# Designing a minibinder against cytochrome c

The target was cytochrome c from Gammaproteobacteria, possibly a single domain of it.

Target sequence: MKNRFLVYLSLTVLLCAGSVSAEDEPNMIGTMGKMQLFLHKLSLSVEADNPKLADFYAHELEENIEAAKRIDEYHDIPVGQLTEAMLVPSFEAFESALESDDPEQIRSRMGELINACNACHQATDYGFIHIQPSESNPYMQSFEPKGD

Starting binder sequence: DEEKKLKEEVEKKKEELRELAKELEPISSELANLIIEAIEAAKKSGNEKKTVRFLSFLIKKVKKALEEGGLDADLKIILEAIVDFAEKQ

Computed backbone of the complex, before any changes:
């Protein structure tokens, strides 16, 4: 009977010790939340044909893709390695489309970027989380060009 | 000691994945070849702990694909992405 009590104390200590190294590894849920936020705003910027705002949100999204690359694992899923292999190529293609300033190519690469998000979710048994384009603007923010 | 155990585990995982690729080969030689190329990609990473994690994930996905008849579009997408990424290094 007393051995179960000691096992619980040992598990608690191991969990606390494990959190010491978390400083260099981003939070998985928070990182995905920020990626979704900036992907949504990027998509609204693209649909509004606002290349300056699209450039801004592409940069914000990129920062969170870089954070995702630093996540070693989440529930035994090698998130960082999969982000590098599955997401980064479509993001780089989207960035190249932004540099070309071709609206049709930009929208096409946005679709491919969204597909890459979903391909990773599907491949990791998280396919019940499905990312889709949204034309709704829930923000206190206009996405239309403002004359710059 | 710990590094030696990780290297031994990497080789064990690679061999397991090679055996699964052989099992998949009659169903899809394309997927079997991609699995072999993905094993070589794991060699390039140079981090044994990450390599064990990655190979274990692949083993799990290949076993699931075999249980479901060997044709798995998600597995092909993963393997192609990994091989393409490794070729850019």
């Amino acid at each position: 009977m007393k051995n179960r009590f000691l096992v619980y104390l040992s598990l608690t200590v191991l969990l606390c010790a494990g959190s010491v190294s978390a400083e260099d590894e981003p939070n998985m849920i928070g990182t995905m939340g920020k990626m979704q936020l900036f992907l949504h705003k990027l998509s609204l910027s693209v649909e509004a044909d606002n290349p300056k705002l699209a450039d801004f949100y592409a940069h914000e999204l990129e920062e969170n893709i870089e954070a995702a690359k630093r996540i070693d694992e989440y529930h035994d899923i090698p998130v960082g390695q999969l982000t590098e292999a599955m997401l980064v190529p479509s993001f780089e293609a989207f960035e190249s489309a932004l540099e070309s300033d071709d609206p049709e190519q930009i929208r096409s690469r946005m679709g491919e970027l969204i597909n890459a998000c979903n391909a990773c979710h599907q491949a990791t048994d998280y396919g019940f989380i499905h990312i889709q384009p949204s034309e709704s603007n829930p923000y206190m923010q206009s996405f239309e060009p403002k004359g710059d | 000691d710990e590094e030696k155990k990780l290297k031994e585990e990497v080789e064990k995982k690679k061999e397991e994945l090679r055996e699964l690729a052989k099992e998949l080969e009659p169903i899809s030689s394309e997927l079997a070849n991609l699995i072999i190329e993905a094993i070589e990609a794991a060699k390039k990473s140079g981090n044994e702990k990450k390599t064990v994690r990655f190979l274990s994930f692949l083993i799990k996905k290949v076993k699931k694909a075999l249980e479901e008849g060997g044709l798995d579009a998600d597995l092909k997408i993963i393997l192609e992405a990994i091989v393409d990424f490794a070729e850019k290094q």

All structures and outcomes here were predicted by a model, and none was measured in an experiment.

## 1. K64H

K64H left the binder about as likely to bind as the starting design, by the model. Lys64, on the binder's third helix, had formed a salt bridge with target Asp125, whereas the shorter, mostly neutral histidine made no lasting contact. The bridge seemed dispensable, perhaps because binder Lys61 also paired with Asp125. The starting design remained the incumbent.

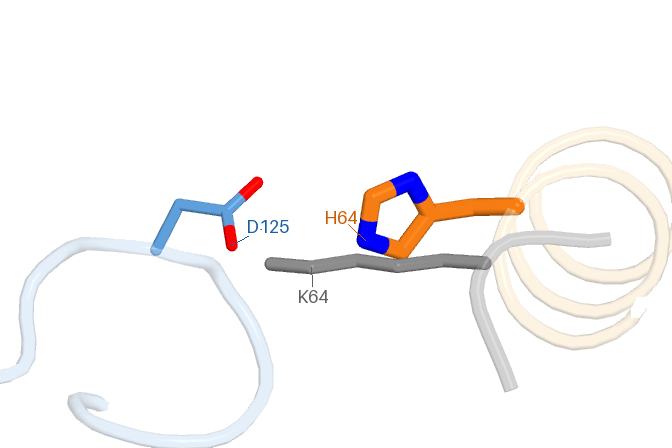
K64H near target Asp125, with the old side chain in gray, the new one in orange and the target in blue. Dashes in these pictures mark polar contacts in a single prediction; only those that persist from model to model count as bonds in the text.

## 2. A81W

The model judged A81W less likely to bind, and it was dropped. Ala81, on the binder's fourth helix, had rested against target Met86. Tryptophan kept that contact and reached target Ala116 and Ala119 too. The wider contact did not help, possibly because the bulky ring fitted awkwardly between the helices.

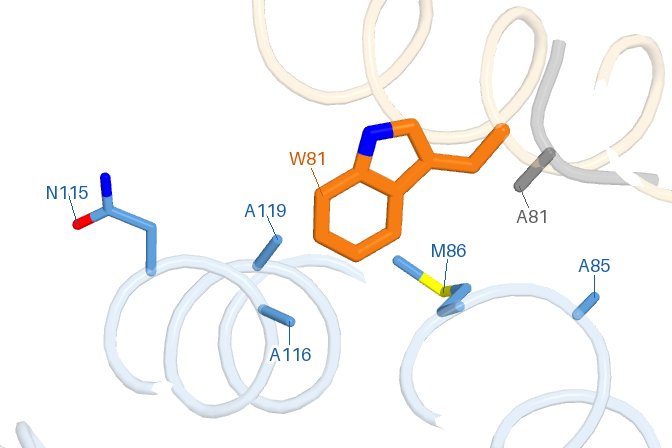
A81W with target Ala85, Met86, Asn115, Ala116 and Ala119.

## 3. R53K

R53K made little difference to the predicted likelihood of binding and was not adopted. Arg53, on the binder's third helix, had lain against target Asp72 and Glu73, forming a salt bridge with the latter. Lysine touched only Glu73, without the bridge. Keeping a positive charge near this acidic loop may have been enough.

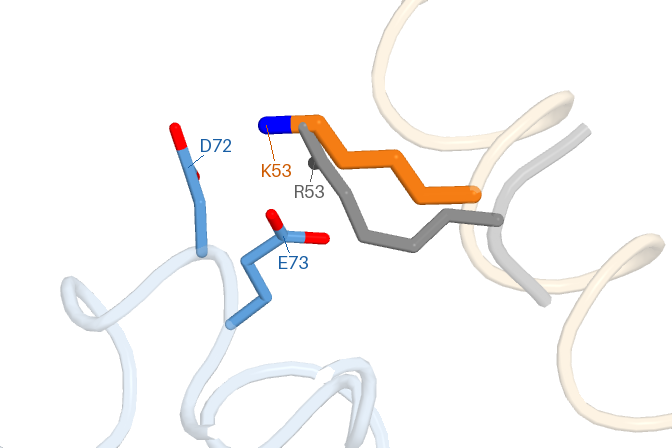
R53K beside target Asp72 and Glu73.

## 4. I77R + F85Y

With I77R + F85Y, the binder was more likely to bind, by the model, and this variant became the incumbent. Both positions lay on the binder's fourth helix. Ile77 had only grazed target Met86 and Ala119, while the longer arginine packed against both. Tyr85 kept phenylalanine's contacts with target Glu84 and Ala85 and added a hydrogen bond to Glu84, something its hydroxyl made possible. The pair did not reveal which mutation mattered more.

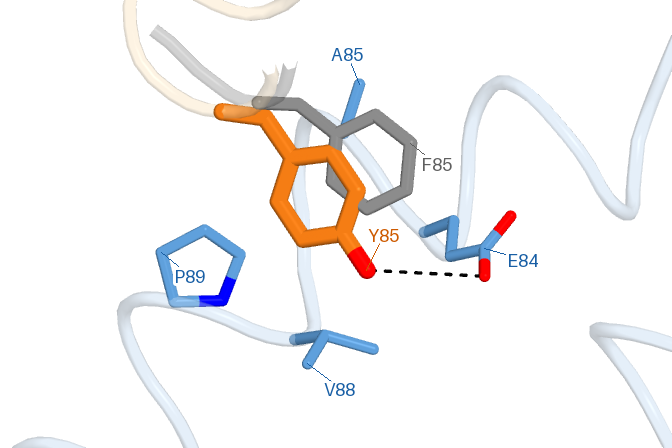
F85Y with target Glu84, Ala85, Val88 and Pro89.

## 5. F57E + R77H

F57E + R77H was far less likely to bind, by the model, and was discarded. Phe57, on the binder's third helix, had covered target Pro78, Leu82 and Thr124, and binder Arg77 had lain on target Met86 and Ala119. The variant could not be placed reliably, so its contacts were unknown. Putting a charge on a largely nonpolar patch was a plausible cause, though the histidine could have contributed.

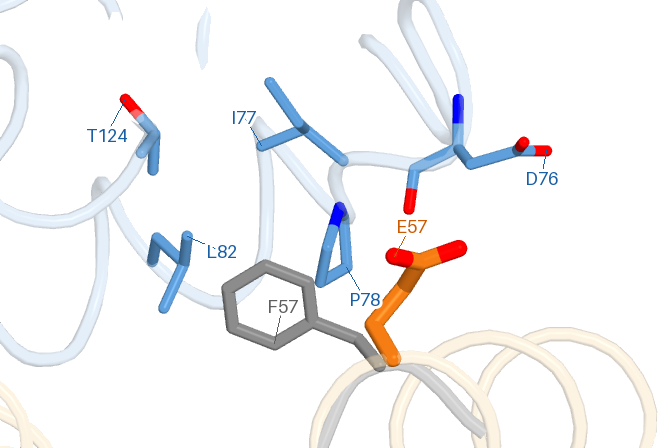
F57E laid onto the earlier design's pose, with target Asp76, Ile77, Pro78, Leu82 and Thr124.

## 6. R53I

Binding became much less likely in the model with R53I, so arginine stayed. In the incumbent, binder Arg53 formed salt bridges with target Asp72 and Glu73. Isoleucine instead sat against target Gln81 and Ala85, while binder Phe54 left target Pro78 and binder Ala81 left target Met86. The binder had apparently shifted, suggesting that a positive charge, which lysine had preserved, helped hold it in register.

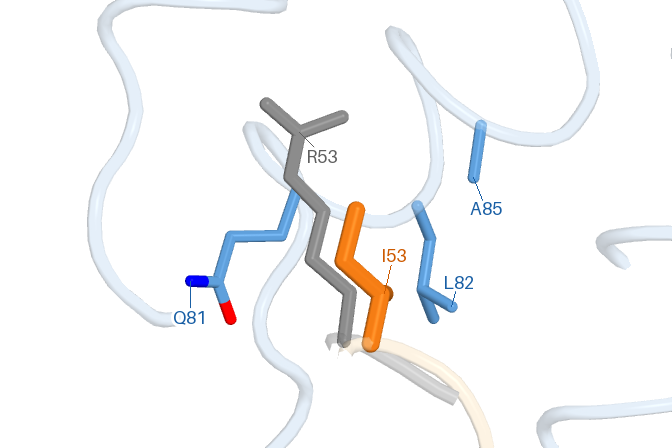
R53I, with the old binder laid onto the new pose, beside target Gln81, Leu82 and Ala85.

## 7. F57W + Y85E

The model rated F57W + Y85E far less likely to bind, and neither mutation was kept. Binder Trp57 still touched target Pro78 and Leu82 but traded Thr124 for Ile77. Binder Glu85 stayed against target Glu84 and Ala85, replacing tyrosine's hydrogen bond with a negative charge close to another. Binder Phe54 also lost target Pro78, although binder Lys61 gained a salt bridge with target Asp125. Charge repulsion, the oversized ring or both could have been responsible.

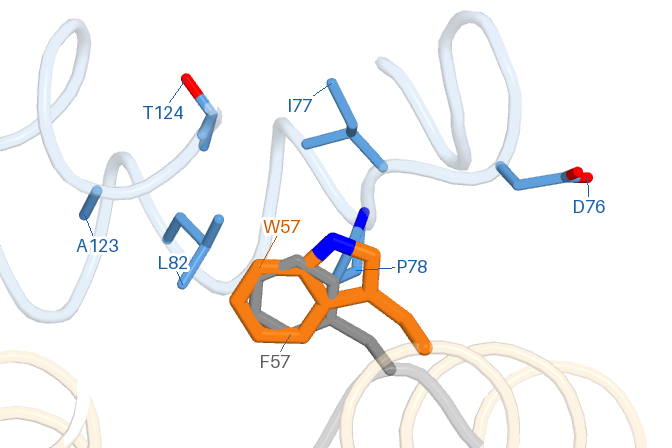
F57W with target Asp76, Ile77, Pro78, Leu82, Ala123 and Thr124.

## 8. K64W

K64W lowered the modelled likelihood of binding and was set aside. Binder Lys64 only brushed target Asp125 in this incumbent, and tryptophan found no stable partner. Further away, binder Arg77 came off target Met86. Since histidine had been tolerated here, the large hydrophobic ring was a likelier culprit than the missing charge, but the contacts gave no clear explanation.

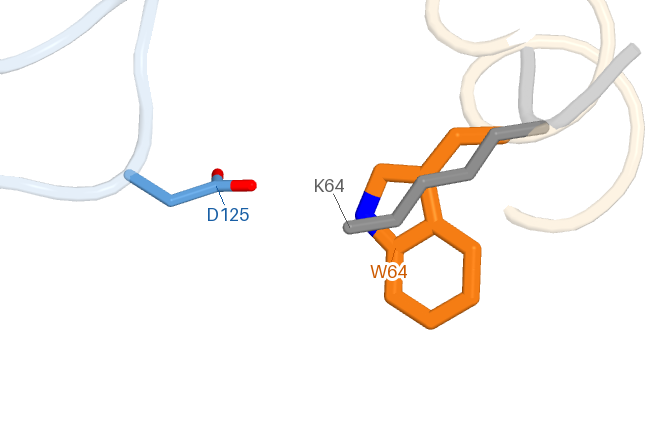
K64W near target Asp125.

## 9. A81K

By the model, A81K was less likely to bind, and the incumbent stood. Binder Ala81 had touched target Ala85 and Met86, while lysine touched only Met86. Binder Arg77 lost its own contact with Met86, and binder Arg53 gained packing against target Asp72. In this setting, the long side chain may have disturbed the packing around the methionine.

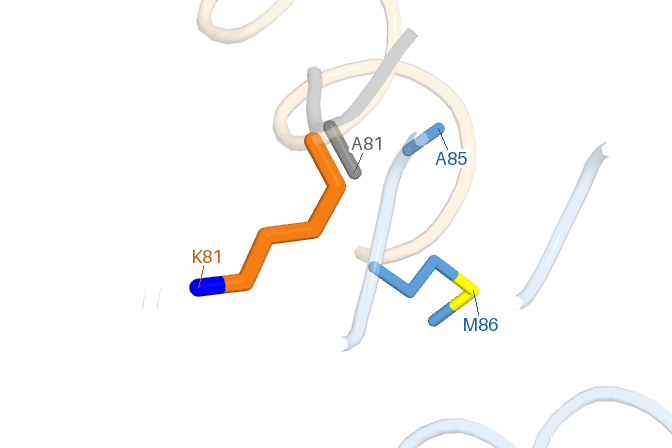
A81K beside target Ala85 and Met86.

## 10. F54L

F54L made the binder more likely to bind, by the model, and was carried forward. Phe54, on the binder's third helix, had packed against target Pro78 and Gln81, whereas leucine only skimmed those residues and Leu82. Nearby, binder Lys50 gave up a salt bridge with target Asp72 and settled against Gln81, with a hydrogen bond involving the backbone. Binder Arg53 gained packing against Asp72. The smaller side chain may have let its neighbors seat better.

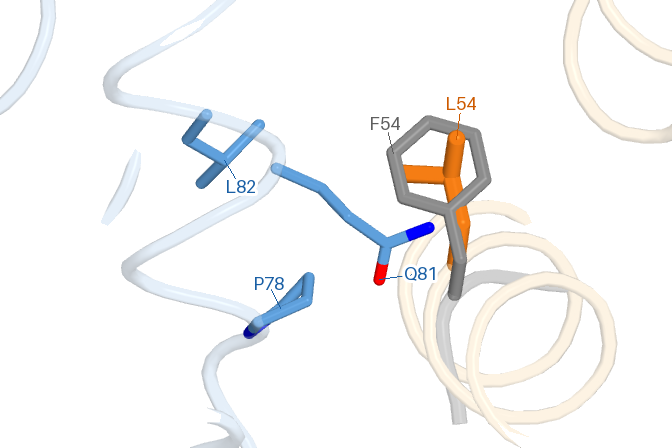
F54L with target Pro78, Gln81 and Leu82.

## 11. A81V

Although a small change, A81V was far less likely to bind in the model and was rejected. Valine touched target Ala85 and Met86, just as binder Ala81 had. Binder Tyr85 gained a hydrogen bond to target Glu84, but binder Arg77 lost target Met86. Valine branches close to the backbone and suits helices less well than alanine, which may have mattered, though the contacts did not account for so large a drop.

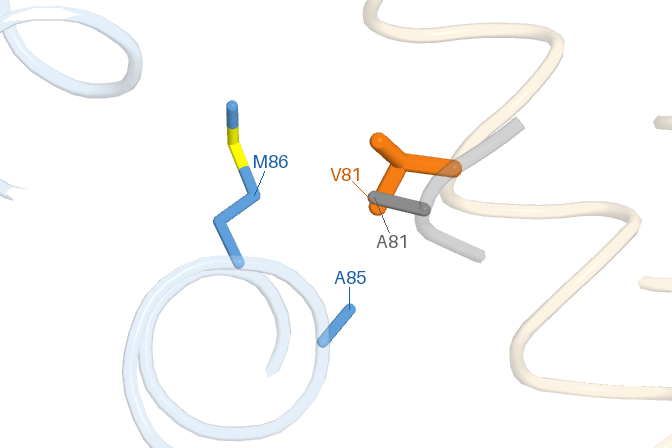
A81V beside target Ala85 and Met86.

## 12. R53Q + A81T

R53Q + A81T was not retained, being less likely to bind by the model. Binder Gln53 touched target Glu73 but, lacking a charge, lost arginine's salt bridges to Asp72 and Glu73. Binder Thr81 kept alanine's contacts with target Ala85 and Met86. As with valine, binder Tyr85 gained a hydrogen bond to target Glu84 and binder Arg77 left Met86. Either the lost charge or the branched side chain could have explained the decline.

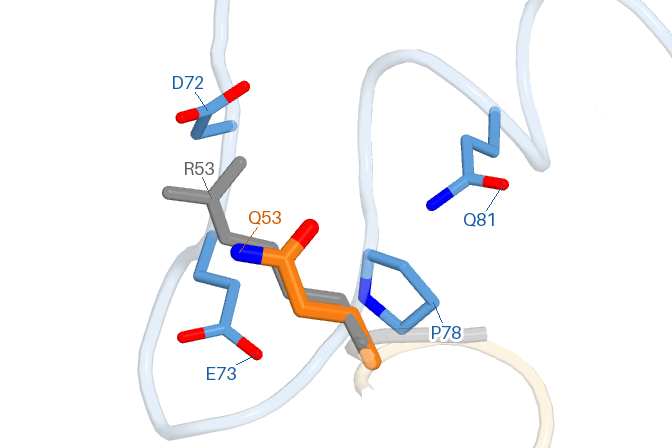
R53Q with target Asp72, Glu73, Pro78 and Gln81.

## 13. F57L

The predicted chance of binding fell sharply with F57L, and phenylalanine was kept. Binder Phe57 had spanned target Ile77, Pro78, Leu82 and Thr124, but leucine reached only Pro78 and Leu82. Binder Arg77 also lost target Met86. A new hydrogen bond from binder Ser45 to target Gln81 and packing of binder Lys61 on target Ala123 did not compensate. This lone mutation suggested that the patch needed the reach of the phenyl ring as well as its hydrophobicity.

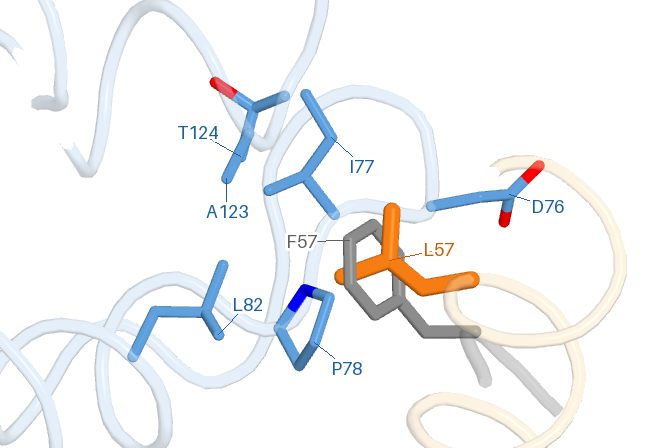
F57L with target Asp76, Ile77, Pro78, Leu82, Ala123 and Thr124.

## 14. K50H + K60R

The model found K50H + K60R less likely to bind, so both lysines stayed on the binder's third helix. His50 preserved the backbone hydrogen bond with target Gln81 and added a hydrogen bond to target Asp72, but lost lysine's packing against Gln81. Binder Lys60 had scarcely reached target Asp76, whereas arginine hydrogen-bonded to its backbone. The new bonds may not have made up for the lost packing, although neither mutation was tested alone.

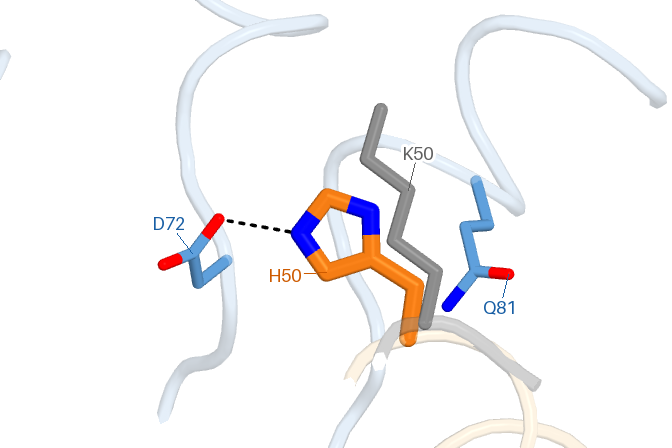
K50H beside target Asp72 and Gln81.

## 15. I78M

I78M raised the likelihood of binding, by the model, and gave a new incumbent. Ile78, on the binder's fourth helix, had packed against target Met86 and Ala123. Methionine kept both and extended to target Leu82, while binder Arg77 left Met86 and binder Ala81 left target Ala85. The flexible, unbranched side chain probably filled this hydrophobic site better, outweighing those losses.

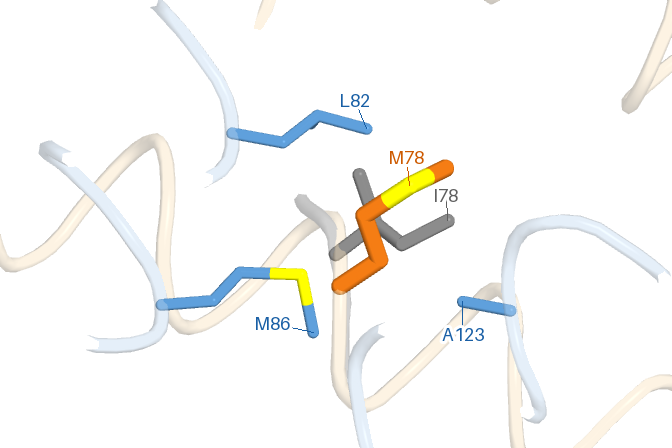
I78M with target Leu82, Met86 and Ala123.

## 16. I82P

With I82P, the binder was far less likely to bind, by the model, and the mutation was discarded. Binder Ile82 had made only glancing contact with target Leu82 and Ala85, and the variant had no dependable placement on the target. Proline cannot donate a helical backbone hydrogen bond, so it probably distorted the fourth helix, which carried binder Met78 and Tyr85.

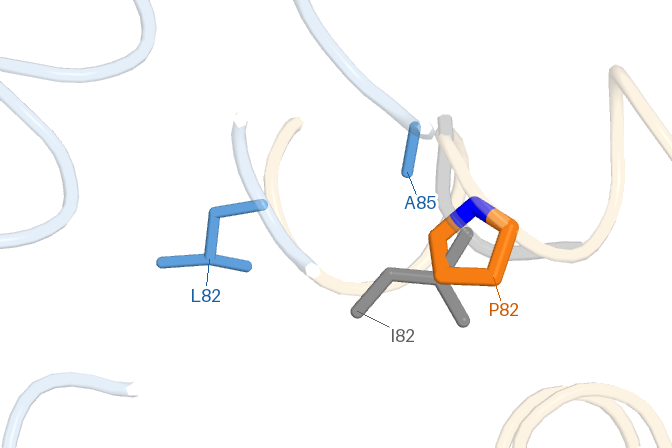
I82P laid onto the earlier design's pose, with target Leu82 and Ala85.

## 17. D74I

D74I was about as likely to bind as the incumbent, by the model, and was not taken up. On the binder's fourth helix, aspartate and isoleucine both lay against target Gln122 and Ala123. Binder Arg77 gained a hydrogen bond to target Asn115 and binder Ala81 regained target Ala85, without evident benefit. Position 74 appeared to accept either charged or nonpolar side chains.

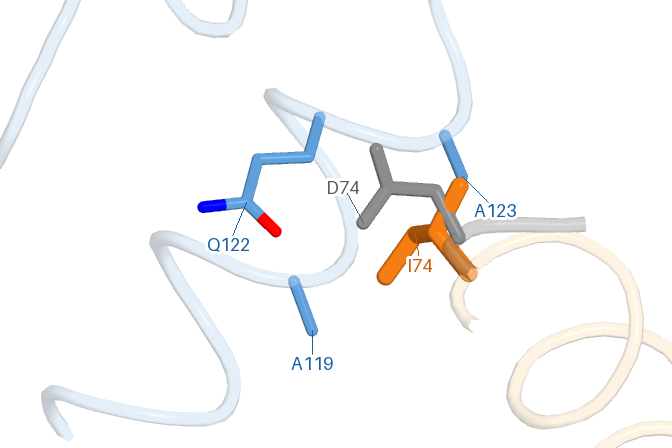
D74I with target Ala119, Gln122 and Ala123.

## 18. A81K

On the current incumbent, A81K left the modelled likelihood of binding essentially unchanged, and alanine stayed. Both side chains touched target Met86, and binder Arg77 lost target Ala119. The same mutation had been unfavorable before F54L and I78M. Binder Ala81 and Arg77 had since given up the contacts that lysine disrupted then, so there may have been less to lose.

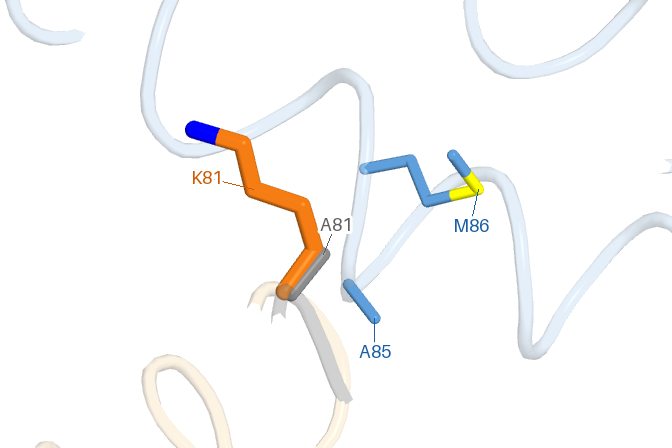
A81K beside target Ala85 and Met86.

## 19. R77I

Restoring the original residue with R77I made binding neither more nor less likely, by the model, and the incumbent was retained. Binder Arg77 had packed against target Ala119, while isoleucine only grazed Ala119 and Met86. Arginine thus seemed unnecessary in this background. That hinted that F85Y had supplied their joint gain, although the intervening mutations left this uncertain.

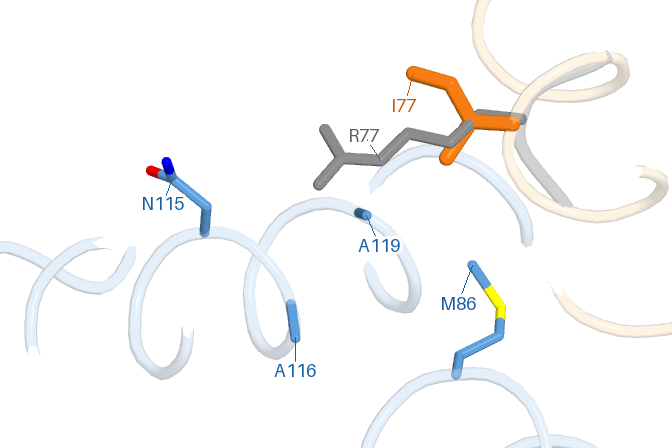
R77I with target Met86, Asn115, Ala116 and Ala119.

## The best design

The best design carried F54L + I77R + I78M + F85Y. By the model, it was far more likely to bind than the starting design, and its interface was predicted with confidence.

Final binder sequence: DEEKKLKEEVEKKKEELRELAKELEPISSELANLIIEAIEAAKKSGNEKKTVRLLSFLIKKVKKALEEGGLDADLKRMLEAIVDYAEKQ

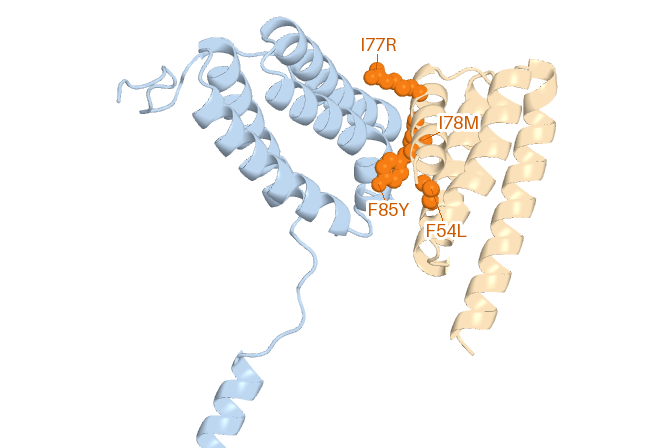
The final complex, with the target in pale blue, the binder in pale orange and the side chains that differ from the start as orange spheres.

## What the predictions favored for this target

The predictions favored a hydrophobic center on the binder's third and fourth helices. Binder Phe57 covered target Ile77, Pro78, Leu82 and Thr124, and every variant replacing it fared far worse. Binder Met78 was preferred to isoleucine against target Leu82, Met86 and Ala123. At binder position 54, leucine did better than phenylalanine, with binder Lys50 lying against target Gln81. Alanine was the safest choice at binder position 81, facing target Met86, where lysine was tolerated in only one background.

Around that center, the model favored arginine or lysine at binder position 53, beside target Asp72 and Glu73. Binder Tyr85 ended up against target Glu84, Ala85 and Pro89, although its benefit was never isolated and its hydrogen bond came and went. Binder Lys61 and Lys64 paired with target Asp125, and Lys61 also hydrogen-bonded to the backbone of target Ala123. Histidine at binder position 64 and isoleucine at 74 or 77 made little difference.

The predictions argued against tryptophan at binder position 64, bulky or branched residues at 81, loss of the positive charge at 53 and proline within the fourth helix. Acidic residues at binder positions 57 and 85 also looked unsuitable, though each was tried only alongside another mutation. Extra contacts alone were a poor guide to which variant the model preferred.